# Recognizing a Brevundimonas nucleotidyltransferase with an antibody Fv

A protein surface that mixes aromatic rings, glycines and acidic side chains poses a chemical problem: a partner must cover the nonpolar parts without stranding the polar groups away from water. Here that surface belongs to a nucleotidyltransferase family protein from Brevundimonas, possibly a single domain of it. All structures and binding outcomes are computed, with no affinity measurement behind them.

Target: MAATLTRPLLRDQALTRLRDLESRLRQMGIVSLFLFGSTARDEAGPDSDVDLFGDLDPERHFGFAYFGLSGEIGDLIGQKVDFMSRESLHPMLKDRIIASGVRVF

Starting Fv: VH: QVQLQQPGADLVRPGVSVKLSCKASGYTFTFKSMNWVKQRPGQGLEWIGMIWRSGGNARLSQKFKDKATLTVDKSSSTAYMQLSSPTSEDSAVYYCARLNIILSILDYWGQGTLVTVSA VL: DIVLTQSPASLTVSLGQRATISCRASKSVLKNTNNLMEWYQQKPGQPPKLLIYRASRLESGIPARFSGSGSRTDFTLTINPVEADDVATYYCQQSSEAPATFGGGTKLEIK

A model of the two together, with the target as the first chain:
Amino acid sequence: MAATLTRPLLRDQALTRLRDLESRLRQMGIVSLFLFGSTARDEAGPDSDVDLFGDLDPERHFGFAYFGLSGEIGDLIGQKVDFMSRESLHPMLKDRIIASGVRVF
Amino acid sequence: QVQLQQPGADLVRPGVSVKLSCKASGYTFTFKSMNWVKQRPGQGLEWIGMIWRSGGNARLSQKFKDKATLTVDKSSSTAYMQLSSPTSEDSAVYYCARLNIILSILDYWGQGTLVTVSA
Amino acid sequence: DIVLTQSPASLTVSLGQRATISCRASKSVLKNTNNLMEWYQQKPGQPPKLLIYRASRLESGIPARFSGSGSRTDFTLTINPVEADDVATYYCQQSSEAPATFGGGTKLEIK
Repeated sequence: MAATLTRPLLRDQALTRLRDLESRLRQMGIVSLFLFGSTARDEAGPDSDVDLFGDLDPERHFGFAYFGLSGEIGDLIGQKVDFMSRESLHPMLKDRIIASGVRVF
Repeated sequence: QVQLQQPGADLVRPGVSVKLSCKASGYTFTFKSMNWVKQRPGQGLEWIGMIWRSGGNARLSQKFKDKATLTVDKSSSTAYMQLSSPTSEDSAVYYCARLNIILSILDYWGQGTLVTVSA
Repeated sequence: DIVLTQSPASLTVSLGQRATISCRASKSVLKNTNNLMEWYQQKPGQPPKLLIYRASRLESGIPARFSGSGSRTDFTLTINPVEADDVATYYCQQSSEAPATFGGGTKLEIK
């Protein structure tokens, strides 16, 4: 049974929310952002994460705090988010993910 | 003015789950997670895990993945850690600590809760 | 996991002397240009207190007689001169990757 409290976003809704937050996301050290996965294809189900990848400011070093970026972005857009840096994308999937990415900023 | 409020002690019977609290106050909107650290006498400090205030993104160290559950009540700014099936090895002081995400440091710590699991 | 090895386990110094505590990491903690190594002081019955972050940056309110140095895998906390208030256990902690890990501690005593 899918939860009915949070509805999945369409691609354009996700892009709009994320683009409205560009300056705030840049303050967090995110210098480029891309939407991919089921949300980018308008195939998101009720339990889908919003899949994001991006580049981080090389002068900003997250260390173990990197694993909290998903939660911070998710709080800002009201959806469960899975954020990965470009460098952390799985090597076997990296090229496909990058090719499928929709640029947010 | 930042405060992380923890109860000072909790006496726990073996096998009876316990839920420790950490109430945050005294700071305005910033990016932050709550971290939990265990300290047994003579054993030093062990990072248990972290949770963001949204409650949907928790990370536990492998050692604690089957022992601890982290939750958050956003409305009360309170983080919780539940210890399942406590044993005497879980007797320790448990600290909560705030993560400064920009500097990647634990900048504020609670006073700790002494958990004693009766033999 | 990154293992942090502190030495010595305990250290006894005279008032006014220099105390040197070392921390060696099993893997570099350098991220970009910053070494993500912290130093804490802990007195009995109290939580750890942050002294130094990013290997060498002094936390606000900490006396200048505390200093940190080192890079990549080898780090040092120096207390000079040692004062009576410095009797405590000192821990290094890396923040470069999860899980965050701590050194085993160094107990400082005054003779």

Numbering is sequential along each chain. Binder residues are marked VH or VL, and unmarked residues belong to the target. The starting Fv, which has no reliably modelled binding mode, is the first running best.

## The VH loops and VL CDR3

With VH M50L/I101F in place, the binder is predicted to underperform the running best. The mutations put a branched chain in CDR2 and a ring in CDR3. Neither design docks convincingly, so contacts cannot explain the decline.

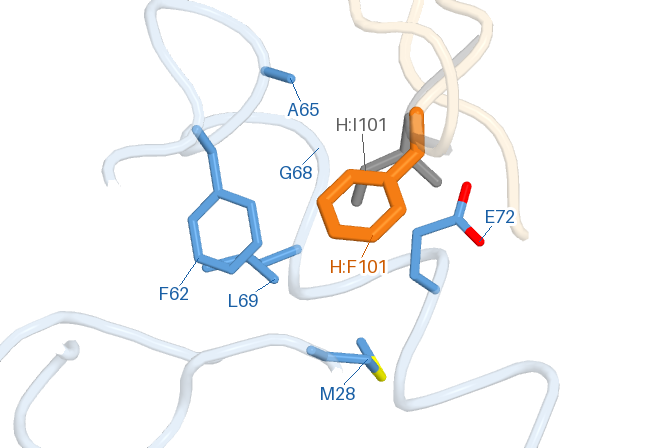
VH I101F near target Phe62, Ala65 and Leu69, with the old binder overlaid on the new pose (old side chain gray, new orange, target residues blue). Only one of the repeated predictions is pictured each time, with dashes for its possible hydrogen bonds; some don't hold up in repeat predictions, and the text doesn't count them.

VH S104R/VL S96Q seems, in the model, to hurt binding. Both CDR3 loops trade a small hydroxyl for a longer polar side chain, but the placement stays uncertain and the cause unclear.

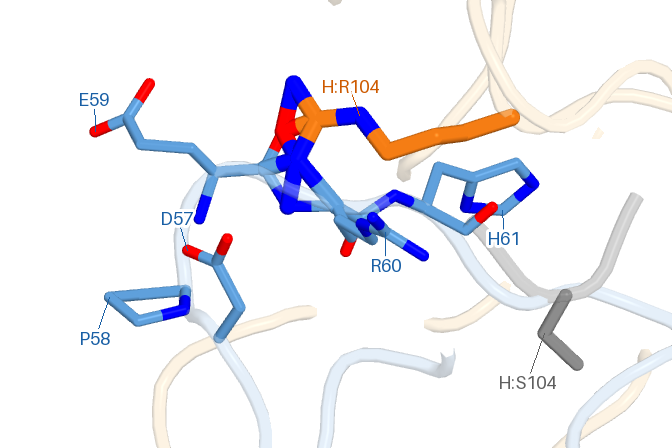
VH S104R near target Glu59, Arg60 and His61, with the old binder overlaid on the new pose.

When VH W52H/VL Q93Y is introduced, the predicted complex is weaker. VH CDR2 loses aromatic surface and VL CDR3 gains it, again without a trustworthy interface to interpret. The starting Fv stays.

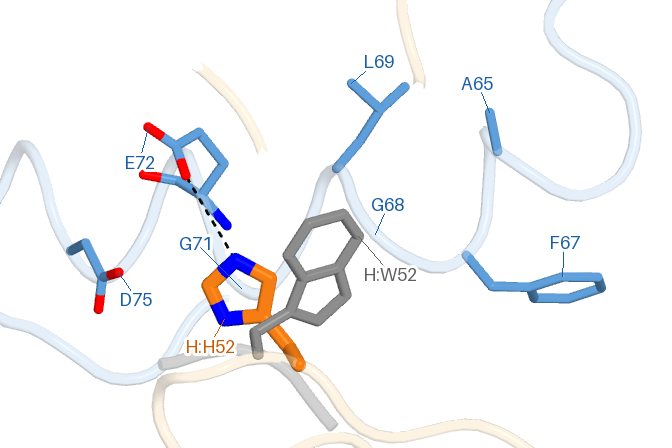
VH W52H with target Phe67, Gly68 and Glu72.

## VH CDR3 and the His61–Ala65 segment

As a variant of the running best, VH S104D/VL N32G is a far stronger predicted binder and takes its place. A defined interface appears. VH Asp104 lies against His61, Gly63 and Phe64 and hydrogen-bonds to the backbone of Gly63, Phe64 and Ala65, while VL Gly32, in CDR1, only grazes Glu87.

Gly63 begins a helix, and a helix's first turn has unpaired NH groups that suit a carboxylate. Such capping plausibly explains the gain, although the two mutations are not tested apart.

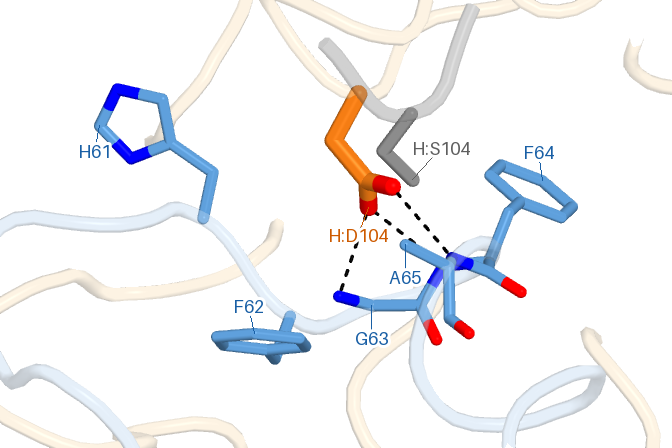
VH S104D with target residues His61 through Ala65.

With VH W52Y/D104N/VL K31S in place, the binder is expected to fall far short of the running best, and the defined pose disappears. VH Trp52 previously covers Phe67 and Gly68 and hydrogen-bonds to Glu72, and VL Lys31 contacts Tyr66 and bonds to the Phe62 backbone. Asparagine at VH 104 keeps aspartate's shape but lacks its charge, so it probably caps less well. Any of the three changes could contribute.

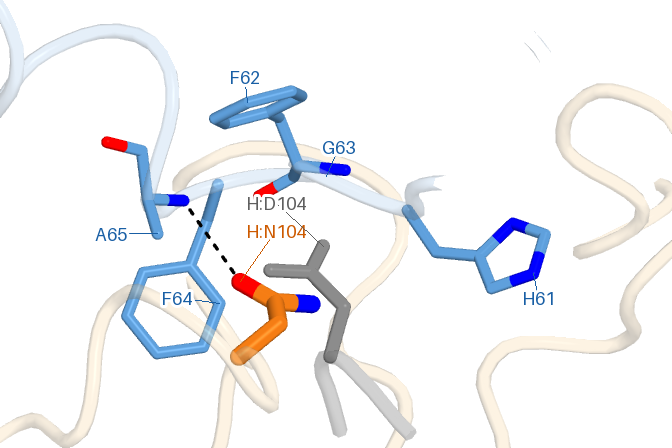
VH D104N with target Gly63, Phe64 and Ala65.

VH I102V/D104F seems to hurt predicted binding severely, leaving no dependable docking. VH Ile102 only brushes His61, so the likelier cause is VH Phe104, whose ring cannot replace the aspartate's hydrogen bonds.

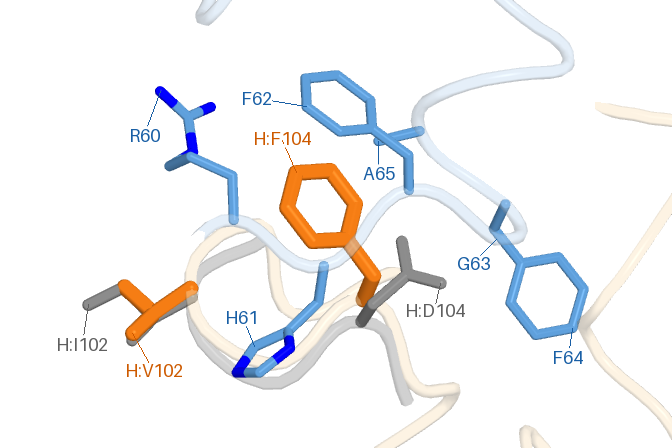
VH I102V/D104F overlaid on the earlier pose, near target His61, Gly63 and Phe64.

## The Phe64–Phe67 patch and its rim

When VH N57I/VL A100D is introduced, the modelled complex is much weaker and loses its defined geometry. In the running best, VH Asn57 of CDR2 hydrogen-bonds to Asp75 and the Gly71 backbone, and VL Ala100 of CDR3 rests on Phe64. Both substitutions look mismatched: hydrocarbon at a polar contact, and charge against a nonpolar ring.

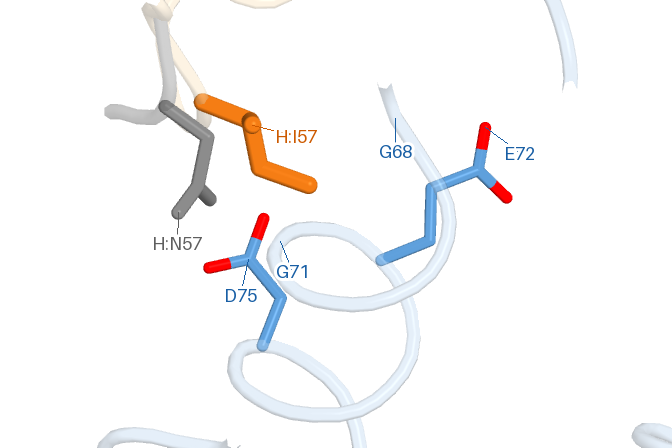
VH N57I overlaid on the earlier pose, near target Gly71 and Asp75.

As a variant of the running best, VH L106A/VL K31L/Q93R is a far weaker predicted binder, with no settled orientation. VH Leu106 and VL Gln93 both line Phe64, so shrinking one and charging the other may spoil its pocket. Leucine at VL 31 also lacks the amine that can bond to the Phe62 backbone.

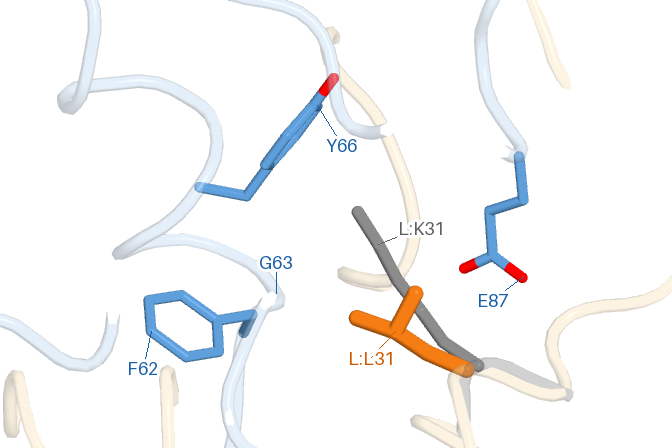
VL K31L overlaid on the earlier pose, near target Phe62 and Tyr66.

With VH I102L/VL A98E in place, the binder is predicted to outbind the running best, and both mutations are kept. VH Leu102 skims His61 as isoleucine does, and VL Glu98, in CDR3, lies against Phe67 as alanine does. Glutamate's methylenes could cover the ring while its charge stays solvated, but the unchanged contacts do not explain the gain.

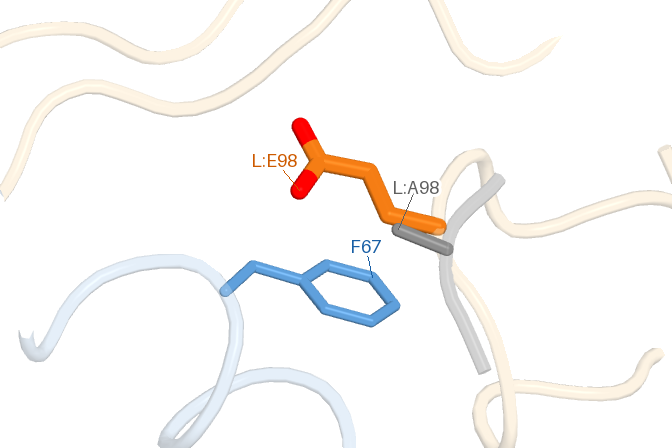
VL A98E beside target Phe67.

VH L102Y/VL Q93W seems to hurt computed binding greatly. VH Tyr102 makes no lasting contact, and although VL Trp93 still meets Phe64, the Fv shifts. VH Trp52 moves from Glu72 to Phe67, and VH Ser54 reaches Glu72. Framework VH Trp47 leaves Phe67, and VH Asp104 leaves His61. The added bulk may be too much for the pocket around Phe64.

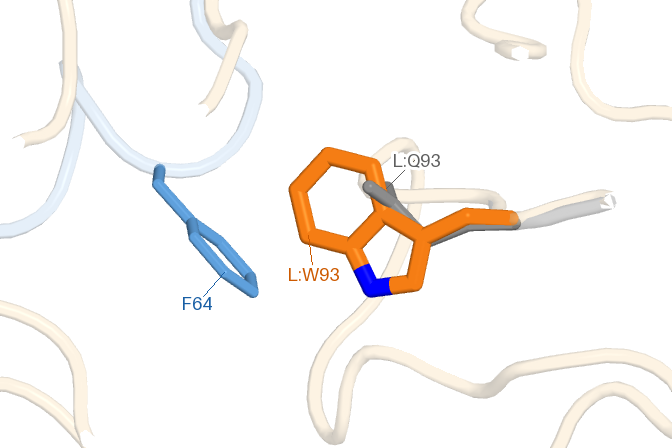
VL Q93W beside target Phe64, with the old binder overlaid on the new pose.

When VH R53Q/R59S/L106R is introduced, the predicted complex is far weaker and no longer well defined. Two CDR2 arginines are lost: VH Arg53, which pairs with Glu72 despite lying near the like-charged Arg24, and VH Arg59, which bonds to the Phe67 backbone. A charge also replaces the leucine against Phe64. All three changes are plausible liabilities.

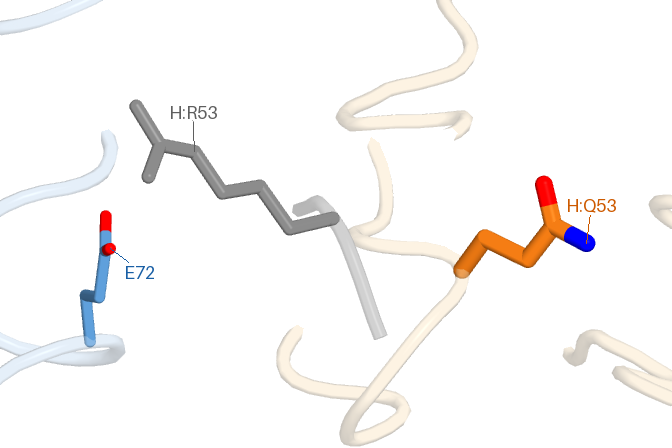
VH R53Q overlaid on the earlier pose, near target Glu72.

## The flanks at His61 and Glu72

As a variant of the running best, VH L102V/L103F is predicted to bind about equally well and is not retained. Both CDR3 positions just reach His61 before and after, which suggests a tolerant edge. VH Trp52 loses its packing on Glu72 without evident net cost.

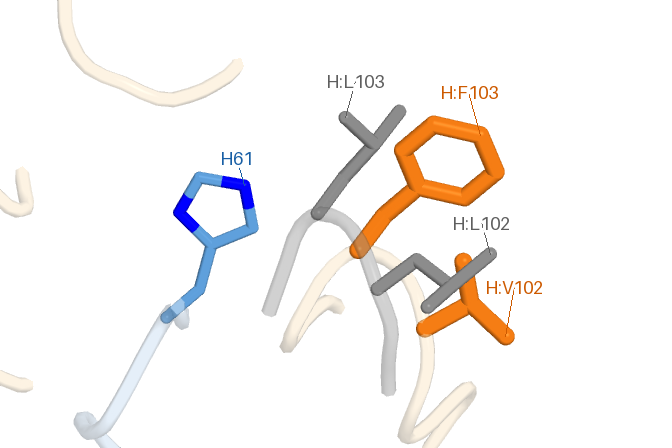
VH L102V/L103F beside target His61.

With VH F31W/S33Y/I101A in place, the binder is predicted to outbind the running best and succeeds it. In CDR1, VH Tyr33 hydrogen-bonds to Glu72, where serine makes no stable contact. VH 31 stays clear of the target with either ring, and VH Ala101 gives up isoleucine's packing on Ala65. Tyrosine's longer reach is an attractive explanation, though it is not isolated.

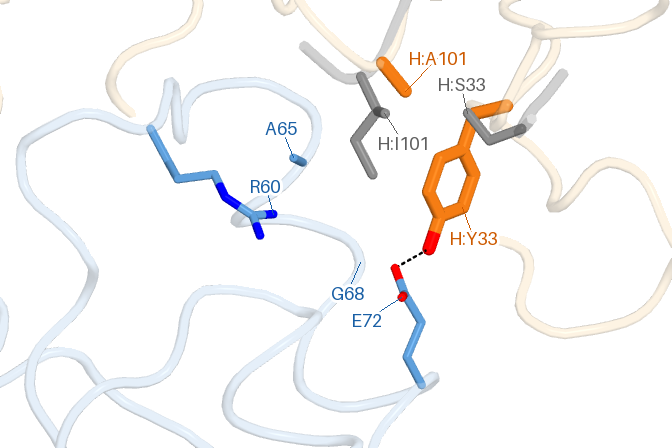
VH S33Y/I101A with target Ala65, Gly68 and Glu72.

VH K32H/VL V29L/T33R seems to reduce predicted binding. VH Lys32, in CDR1, forms a salt bridge with Glu72 that the shorter, mostly neutral histidine loses. In VL CDR1, position 29 stays out of contact, while VL Arg33 gains a salt bridge to Glu59 that apparently fails to compensate.

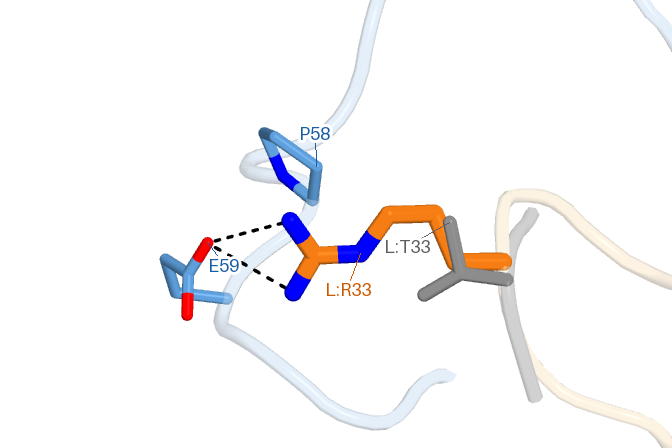
VL T33R with target Pro58 and Glu59.

When VH K32H/VL T33R/S96L is introduced, the modelled complex is weaker. The salt bridge to Glu72 is again lost, and here VL Arg33 finds no steady partner. VL Leu96 adds a glancing contact with Phe67, and VH Tyr33 now packs against Glu72. Losing the lysine may explain both declines, but the two mutants also share VL T33R. Neither is kept.

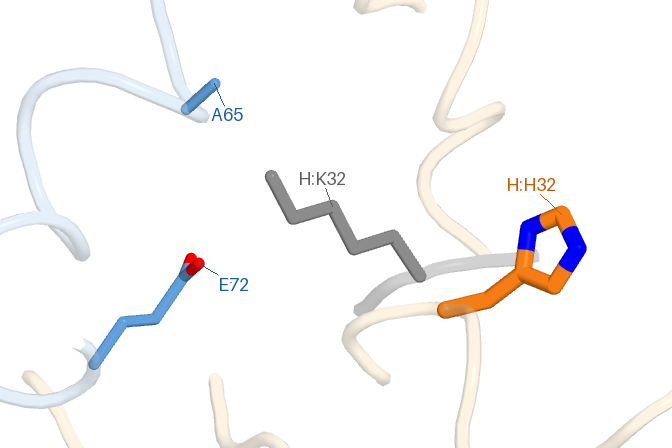
VH K32H with target Ala65 and Glu72.

## The assembled interface

The best design carries VH F31W/S33Y/I101A/I102L/S104D and VL N32G/A98E. It is predicted to bind far better than the starting Fv, through a confidently modelled interface.

Final Fv: VH: QVQLQQPGADLVRPGVSVKLSCKASGYTFTWKYMNWVKQRPGQGLEWIGMIWRSGGNARLSQKFKDKATLTVDKSSSTAYMQLSSPTSEDSAVYYCARLNALLDILDYWGQGTLVTVSA VL: DIVLTQSPASLTVSLGQRATISCRASKSVLKGTNNLMEWYQQKPGQPPKLLIYRASRLESGIPARFSGSGSRTDFTLTINPVEADDVATYYCQQSSEEPATFGGGTKLEIK

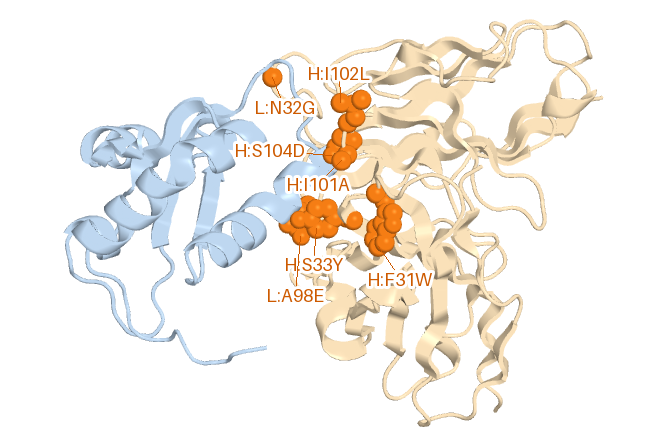
The final complex, with the target pale blue, the binder pale orange and side chains that differ from the start as orange spheres.

The predictions favor a short carboxylate at VH 104, facing the Gly63–Ala65 backbone. They also favor a snug, uncharged pocket for Phe64, lined by VH Trp47, Met50, Leu99 and Leu106 and VL Gln93, Ser95 and Ala100. Phe67 takes further cover from VH Trp47, Met50 and Arg59 and VL Glu98.

Around this core, the favored designs offer Glu72 a cation at VH 32, a hydroxyl at VH 33 and an aromatic face at VH 52, with VH Asn57 against Gly71. Long hydrogen-bond donors complete the rim: VH Arg59 and VL Lys31 for the Phe67 and Phe62 backbones, and VL Arg54 for His61.

Because every mutant combines changes, individual preferences remain inferences. With that caution, the predictions disfavor replacing VH Asp104, adding charge or bulky rings to the Phe64 pocket, and removing the partners of Glu72.